# Fitting a nanobody to the phosphocarrier protein HPr

How does a binder cover a surface that is both charged and greasy? This largely helical site on the target, the phosphocarrier protein HPr, sets arginine and lysines beside isoleucine and methionines. Burying the nonpolar groups is rewarding, but taking water away from the charges carries a cost.

All structures and outcomes here come from computation, and none from laboratory measurement.

Target sequence: MITEHIKVKNEEGLHARPASKFVKKANSYRSNIEIIFKDLRADGKSIMGVMSLGIRRGDKITLKIDGPDEEKARQELIDFFQAGLVKS

Starting nanobody: EVQLVESGGGVVQPGGSLRLSCAASGSDLGFYFMYWYRQAAGIERELIATILDNGIIGYVDSVKGRFTISRDNSENTMYLQMNSLRAEDTGLYYCAAVLGDSEDGPFYWGQGTLVTVSS

This is the structural model for those sequences.
């Protein structure tokens, strides 16, 4: 299992378009992906789950990635956000 | 670049069915993320279903199991099959599209089609 802390830097956050792109990419991995924002959790492969979090630019999120391709998923999902890692 | 026109709304009894269509022109729907939204009176527009350019489909819980989104690329049309309709499904239904590989292109919207569920 990998845990990554990310500050969302993209202007649109994770609303319809970026959420759709994220979910499309997340569904390409065998690993389970969970997004955690404040006290909310969502399946990273669920478009409606991701959008329901209400994540906006500047928000800090946590990704939990667990599976056979977790290292590849981690690297590619970090690149997706085009964001600096947030020290926790 | 894409124009969207919804059709198929109407008045139906609770438990009834409707099939909405979202016909596209000007571009091939196969390159788009497509969405159905609905708006009840006095409420903000809510996303209810989506179909991505690669065929991934999602539904909000309130319609899951009752509504089916689909796309026919040969007809350049997206559909929403609505079964087991309830009074709370009443509202104006919009289709929306955004180019799937675009970082910040515009959302395209249809004009909406009205669905009324009443006895």
């Amino acid at each position: 299992m990998i845990t990554e802390h990310i500050k969302v830097k993209n202007e649109e956050g994770l609303h319809a378009r970026p959420a759709s792109k994220f979910v499309k990419k997340a569904n390409s991995y065998r690993s389970n992906i969970e997004i955690i924002f404040k006290d909310l959790r969502a399946d990273g492969k669920s478009i409606m789950g991701v959008m329901s979090l209400g994540i906006r630019r500047g928000d800090k999120i946590t990704l939990k990635i667990d599976g056979p391709d977790e290292e590849k998923a981690r690297q590619e999902l970090i690149d997706f956000f085009q964001a600096g890692l947030v020290k926790s | 670049e894409v124009q969207l026109v919804e059709s198929g709304g109407g008045v139906v009894q609770p438990g009834g069915s409707l099939r909405l269509s979202c016909a596209a022109s000007g571009s091939d729907l196969g390159f788009y993320f497509m969405y159905w939204y609905r708006q009840a009176a006095g409420i903000e527009r809510e996303l209810i279903a989506t179909i991505l350019d690669n065929g991934i489909i999602g539904y909000v819980d309130s319609v899951k199991g009752r509504f089916t989104i689909s796309r026919d690329n040969s007809e350049n049309t997206m559909y929403l099959q609505m079964n087991s309709l309830r009074a709370e499904d009443t509202g104006l239904y919009y289709c929306a599209a955004v180019l799937g590989d675009s970082e910040d292109g515009p959302f395209y919207w249809g004009q909406g089609t009205l669905v009324t569920v009443s006895s």

Residues are numbered sequentially along each chain, without an antibody numbering scheme. Every mutation is in the binder, whose three binding loops are CDR1, CDR2 and CDR3. Each trial builds on the best design so far and is compared with it.

## Trial 1

What happens if we change tyrosine 35 to histidine, isoleucine 56 to arginine and tyrosine 59 to arginine? The variant is predicted to bind far worse. In CDR1, Tyr35 originally hydrogen-bonds to target Ser20 and the Ala16 backbone, while CDR2's Ile56 rests against target Asn27. Histidine may fall short, and arginines may be repelled by this positive surface, but no reliable pose emerges to show it.

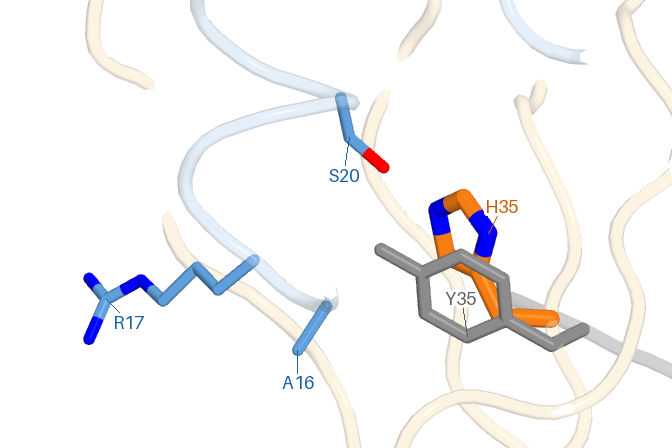
Tyrosine 35 to histidine near target Ala16 and Ser20, with the old side chain gray, the new one orange and target residues blue. These views use one predicted model apiece and draw its polar contacts as dashes; some don't hold up in repeat predictions, and the text doesn't count them.

## Trial 2

What about serine 102 to aspartate, alone in CDR3? It is predicted to be harmless but no help, so the starting design stays. A backbone hydrogen bond to target Lys21 gives way to glancing contact with Arg17 and Lys21, and the new charge forms no salt bridge.

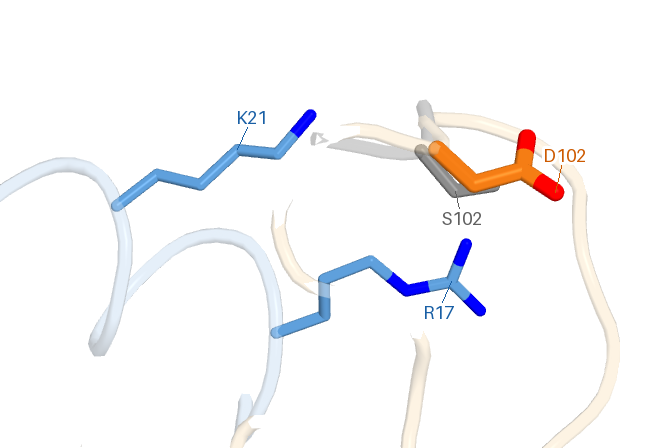
Serine 102 to aspartate beside target Arg17 and Lys21.

## Trial 3

How do phenylalanine 33 to serine, glycine 105 to tyrosine and phenylalanine 107 to isoleucine fare? They are computed to be highly unfavorable, leaving the binder's placement uncertain. Phe33 ordinarily covers target Ser20, Lys21 and Lys24, and Phe107 covers target Ala16 and Arg17. Losing both rings plausibly strips away packing, while tyrosine may disturb Gly105's backbone bond to target Arg17.

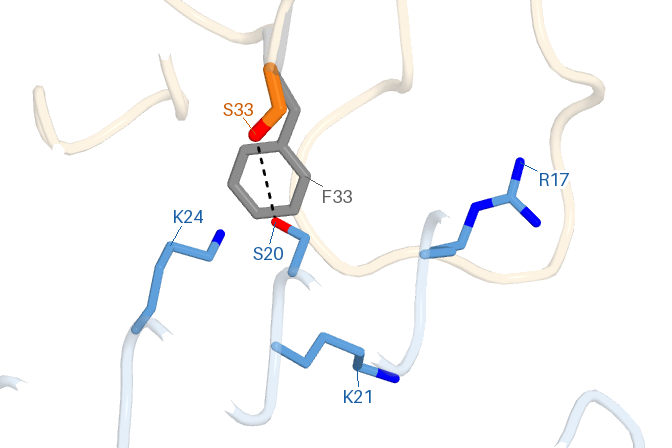
Phenylalanine 33 to serine facing target Ser20, Lys21 and Lys24.

## Trial 4

And aspartate 53 to lysine, tyrosine 59 to valine and serine 102 to asparagine? These are predicted to diminish binding sharply. No dependable complex results, but charge reversal is a suspect, since CDR2's Asp53 normally forms a salt bridge with target Lys24.

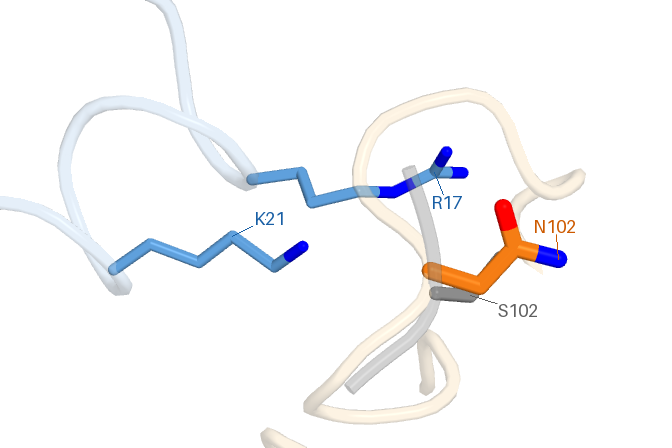
Serine 102 to asparagine, laid onto the earlier pose, near target Arg17 and Lys21.

## Trial 5

What does tyrosine 35 to tryptophan do? It is predicted to be harmful. Tryptophan still leans on target Ala16, but the hydrogen bonds to that residue's backbone and to Ser20 vanish. A larger ring apparently cannot stand in for tyrosine's hydroxyl.

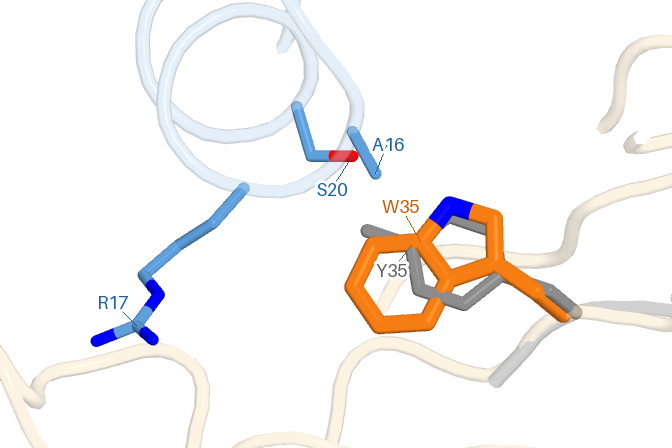
Tyrosine 35 to tryptophan beside target Ala16, Arg17 and Ser20.

## Trial 6

What follows from methionine 34 to threonine, isoleucine 56 to glutamine and glycine 58 to tyrosine? The set is predicted to boost binding and becomes the best design so far. In CDR2, Gln56 leaves target Asn27 to hydrogen-bond with the backbone of Lys45 and Ile47. Tyr58 lies against target Ile47 and Met51, supplying surface that glycine lacks, while Thr34 makes no lasting contact.

The pose also shifts. Binder Leu47 trades target Met48 and Met51 for Ala16, binder Leu52 gains target Val23 and Ile47, and Tyr35 loses its bond to target Ala16. The credit belongs to the combination.

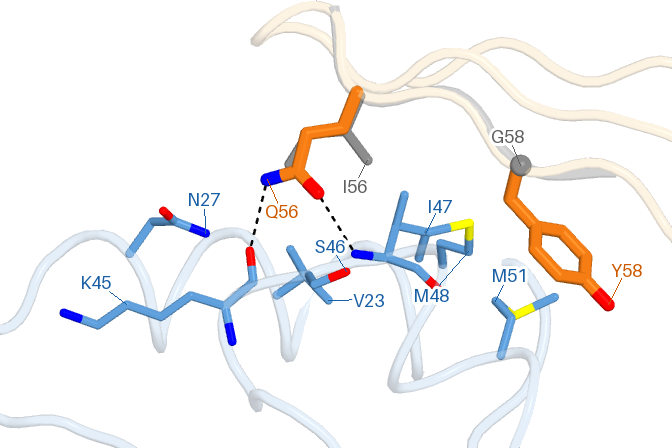
Isoleucine 56 to glutamine and glycine 58 to tyrosine near target Lys45, Ile47 and Met51, with the old binder laid onto the new pose.

## Trial 7

Where do leucine 52 to proline, glutamine 56 to aspartate and serine 102 to glutamate take us? To a design predicted to bind much worse, with no trustworthy pose. Proline may distort CDR2 where Leu52 meets target Ser20, Val23 and Ile47. Aspartate's side chain, shorter than glutamine's, also cannot donate a hydrogen bond to the target backbone.

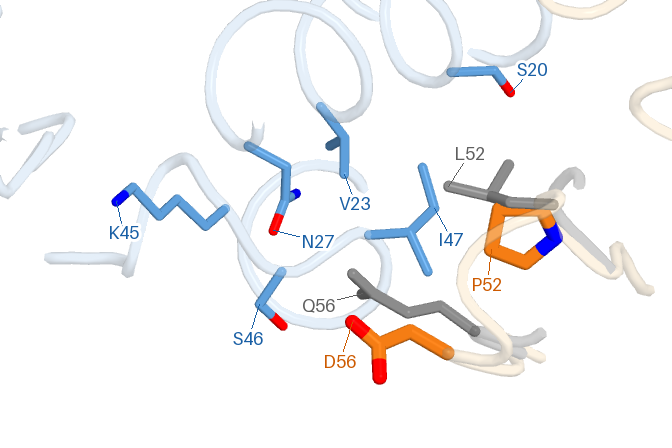
Glutamine 56 to aspartate and leucine 52 to proline, laid onto the earlier pose, near target Val23, Lys45 and Ile47.

## Trial 8

What if we change only valine 98 to aspartate? This is computed to be favorable and is carried forward. Valine simply rests against target Arg17; aspartate keeps that contact and adds salt bridges to Arg17 and Lys21. Charge pairing in CDR3 probably explains the gain. Elsewhere, the binder's Leu99 backbone bonds to target Lys21, and Tyr35 slips off target Ala16.

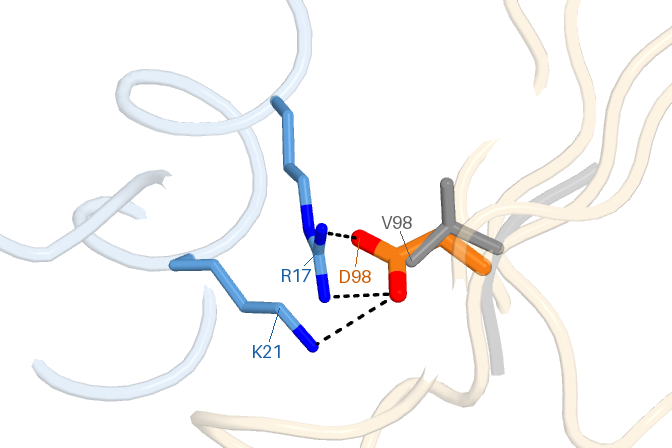
Valine 98 to aspartate with target Arg17 and Lys21.

## Trial 9

How about threonine 50 to methionine with glutamate 103 to aspartate? The pair is predicted to be helpful, and both are kept. In CDR2, Thr50 only grazes target Ile47 and Met51, whereas the longer, nonpolar Met50 nestles against both and Ala16, although binder Leu47 loses target Met51. Position 103 stays marginal, so fuller packing is the likelier explanation, though it is not tested alone.

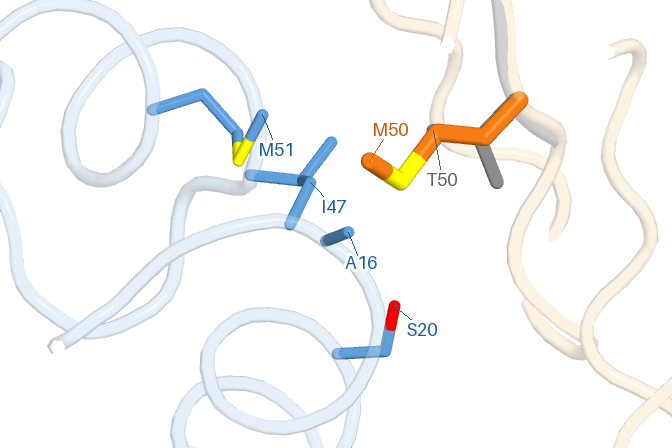
Threonine 50 to methionine among target Ala16, Ile47 and Met51.

## Trial 10

What comes of glutamine 56 to isoleucine with serine 102 to aspartate? They are predicted to diminish binding greatly. Ile56 cannot make glutamine's hydrogen bonds to the backbone of target Lys45 and Ile47, and hardly reaches the latter. Asp102 retains the backbone bond to target Lys21 and is neutral in trial 2, which points toward position 56.

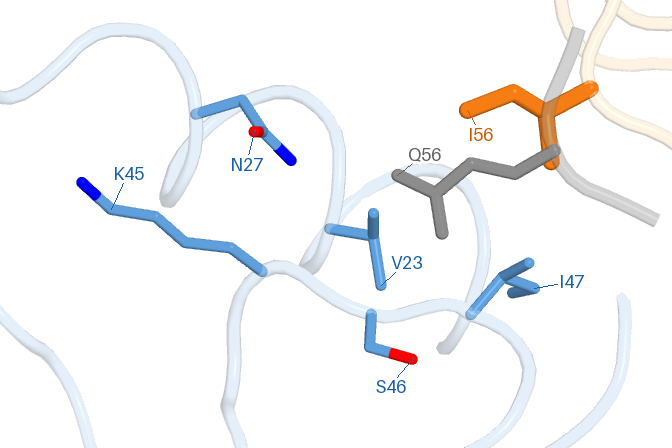
Glutamine 56 to isoleucine beside target Lys45, Ser46 and Ile47.

## Trial 11

What would you expect from leucine 52 to tyrosine, aspartate 53 to glutamine and isoleucine 57 to tyrosine? They are computed to be very unfavorable. Without a credible pose we can only infer why: Tyr52 may crowd target Val23 and Ile47, and neutral Gln53 cannot preserve the salt bridge to target Lys24.

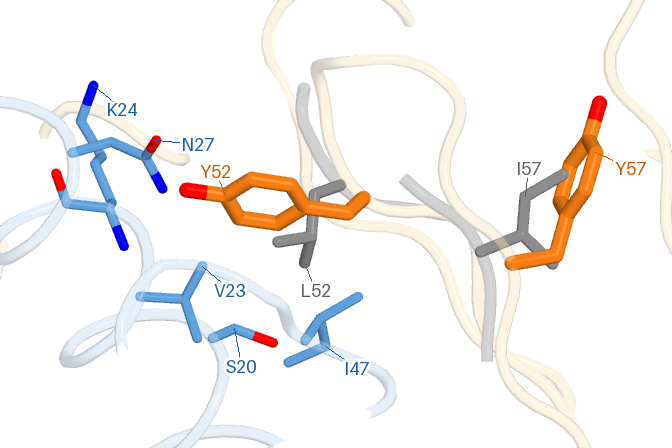
Leucine 52 to tyrosine and isoleucine 57 to tyrosine near target Ser20, Val23 and Ile47.

## Trial 12

And phenylalanine 33 to isoleucine, asparagine 54 to aspartate and aspartate 104 to glutamate? This variant is predicted to bind worse. Ile33 holds on to target Ser20 but loses Lys21 and Lys24, whose long hydrocarbon stems probably suit a broad ring. The other two positions scarcely meet the target before or after.

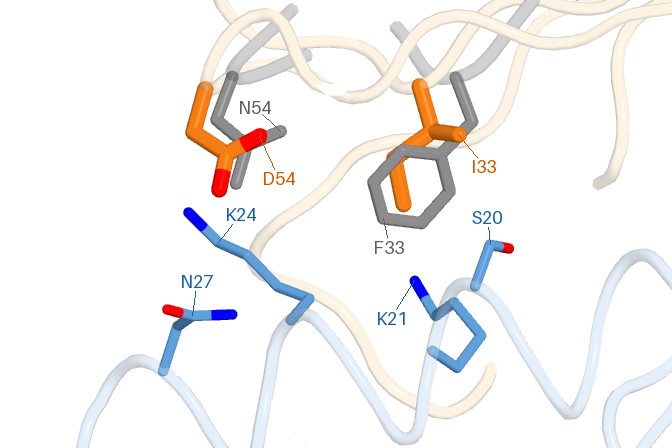
Phenylalanine 33 to isoleucine and asparagine 54 to aspartate with target Lys21, Lys24 and Asn27.

## Trial 13

How does the binder respond to glutamine 56 to isoleucine, tyrosine 58 to glycine and phenylalanine 107 to glutamate? The set is predicted to be severely harmful, and the pose becomes unreliable. The two reversions remove hydrogen bonding to the target backbone and the ring over target Ile47, Met48 and Met51. Losing Phe107 from target Arg17 may add to the damage.

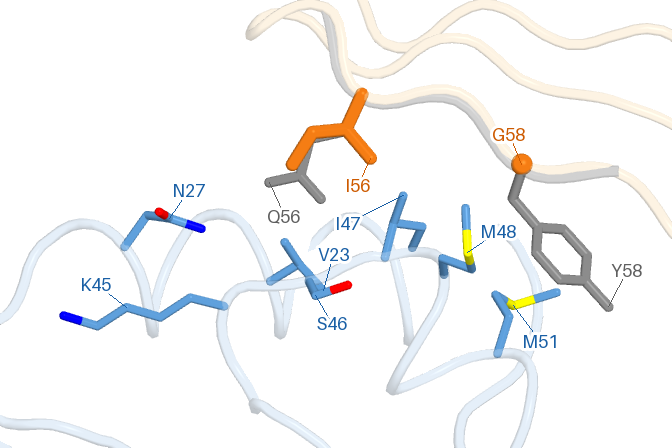
Glutamine 56 to isoleucine and tyrosine 58 to glycine, laid onto the earlier pose, near target Lys45, Ile47 and Met51.

## Trial 14

What of tyrosine 35 to serine, leucine 52 to tyrosine and aspartate 101 to asparagine? They are predicted to diminish binding steeply, with no convincing placement. Each threatens an existing contact: Tyr35's hydrogen bond to target Ser20, Leu52's nonpolar fit, and Asp101's salt bridge to target Lys24. Their effects cannot be separated.

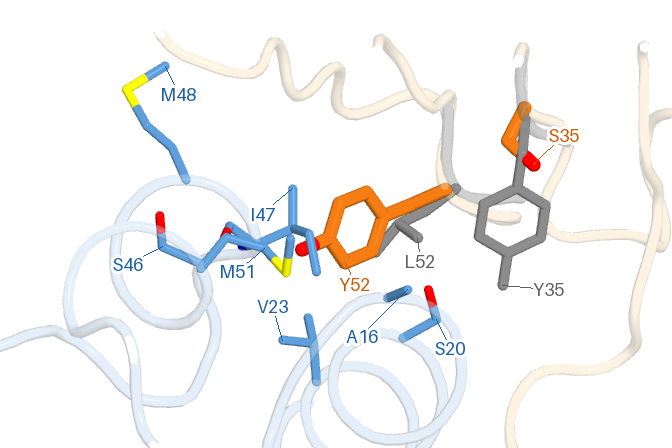
Leucine 52 to tyrosine and tyrosine 35 to serine, laid onto the earlier pose, near target Ala16, Ser20 and Val23.

## Trial 15

What happens with phenylalanine 33 to tyrosine, tyrosine 58 to isoleucine and aspartate 103 to tyrosine? The result is computed to be strongly unfavorable, and its geometry is doubtful. Ile58 may cover target Ile47, Met48 and Met51 less well, or the new tyrosines may fit poorly near target Lys21; the contacts do not settle it.

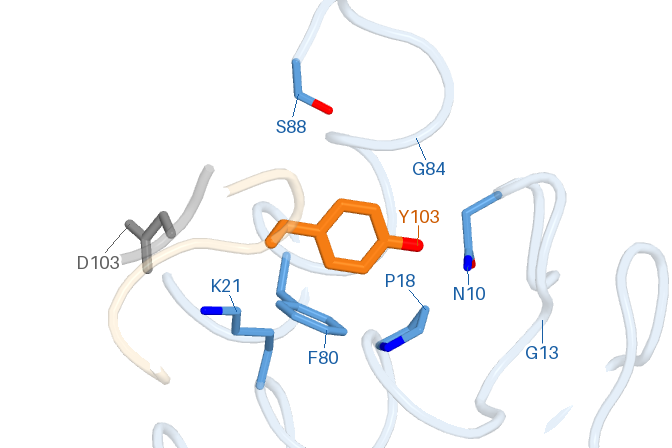
Aspartate 103 to tyrosine, laid onto the earlier pose, near target Pro18, Lys21 and Phe80.

## Trial 16

Where do aspartate 98 to glutamate, serine 102 to phenylalanine and glycine 105 to aspartate lead? The variant is predicted to bind worse. Glu98 preserves the salt bridges, but positions 102 and 105 lose their backbone bonds to target Lys21 and Arg17, respectively, and Leu99's bond moves from target Lys21 to Lys24. CDR3 may sit less well despite its extra negative charge.

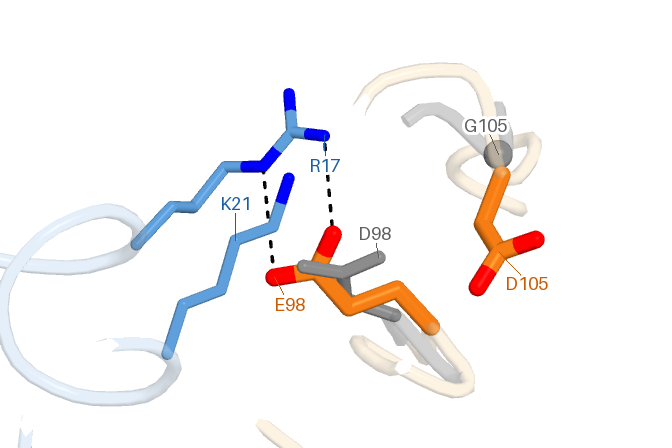
Aspartate 98 to glutamate and glycine 105 to aspartate with target Arg17 and Lys21.

## Trial 17

What do leucine 29 to glycine, tyrosine 32 to valine and serine 102 to aspartate bring? They are predicted to boost binding and are kept. Their own contacts do not explain why: Gly29 and Asp102 have no stable partner on the target, and Val32 only brushes target Lys24.

The effect may be indirect. Tyr35 gains packing against target Ala16 and Arg17, and binder Leu47 reaches target His15, although Asp98 and Leu99 lose their links to target Lys21.

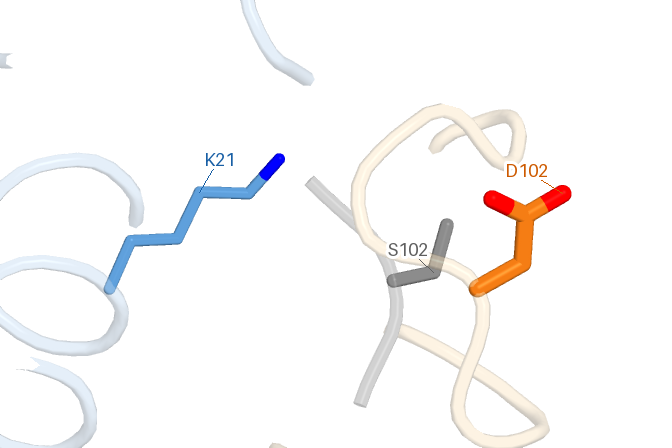
Serine 102 to aspartate near target Lys21.

## What this target wants from a binder

The best design overall comes from trial 17. Its interface is modelled with confidence, and it is predicted to bind far better than the starting nanobody.

Final sequence: EVQLVESGGGVVQPGGSLRLSCAASGSDGGFVFTYWYRQAAGIERELIAMILDNGQIYYVDSVKGRFTISRDNSENTMYLQMNSLRAEDTGLYYCAADLGDDDDGPFYWGQGTLVTVSS

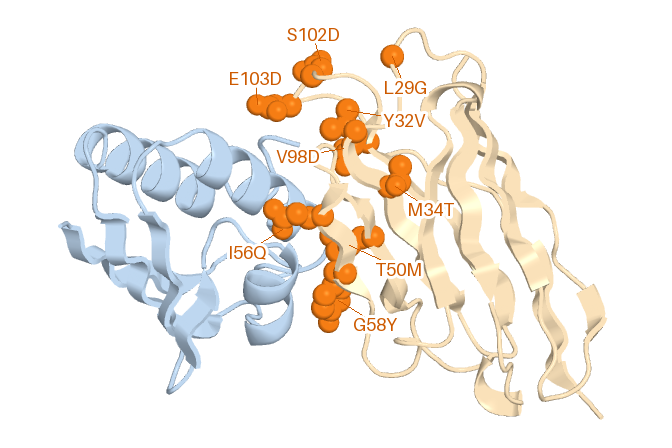
The final complex, with the target pale blue, the binder pale orange and side chains that differ from the start as orange spheres.

Along the target's positive helix, the predictions favor well-placed acids: binder Asp98 at target Arg17, and Asp53 at target Lys24. They also favor rings there, with binder Phe33 across the lysines, Phe107 against the arginine and Tyr35 offering a hydroxyl to target Ser20.

Around the target's nonpolar Ile47, Met48 and Met51, they favor hydrophobic coverage from binder Met50, Leu52 and Tyr58, with the amide of Gln56 bonding to the neighboring target backbone.

The predictions argue against tryptophan at binder position 35. Less directly, because the mutations come in groups, they discourage added positive charge, removing the rings, proline or tyrosine at 52, isoleucine at 56 and replacing Gly105, whose backbone bonds to target Arg17. Negative charge alone is not enough: its clearest predicted benefit comes where it reaches a positive partner.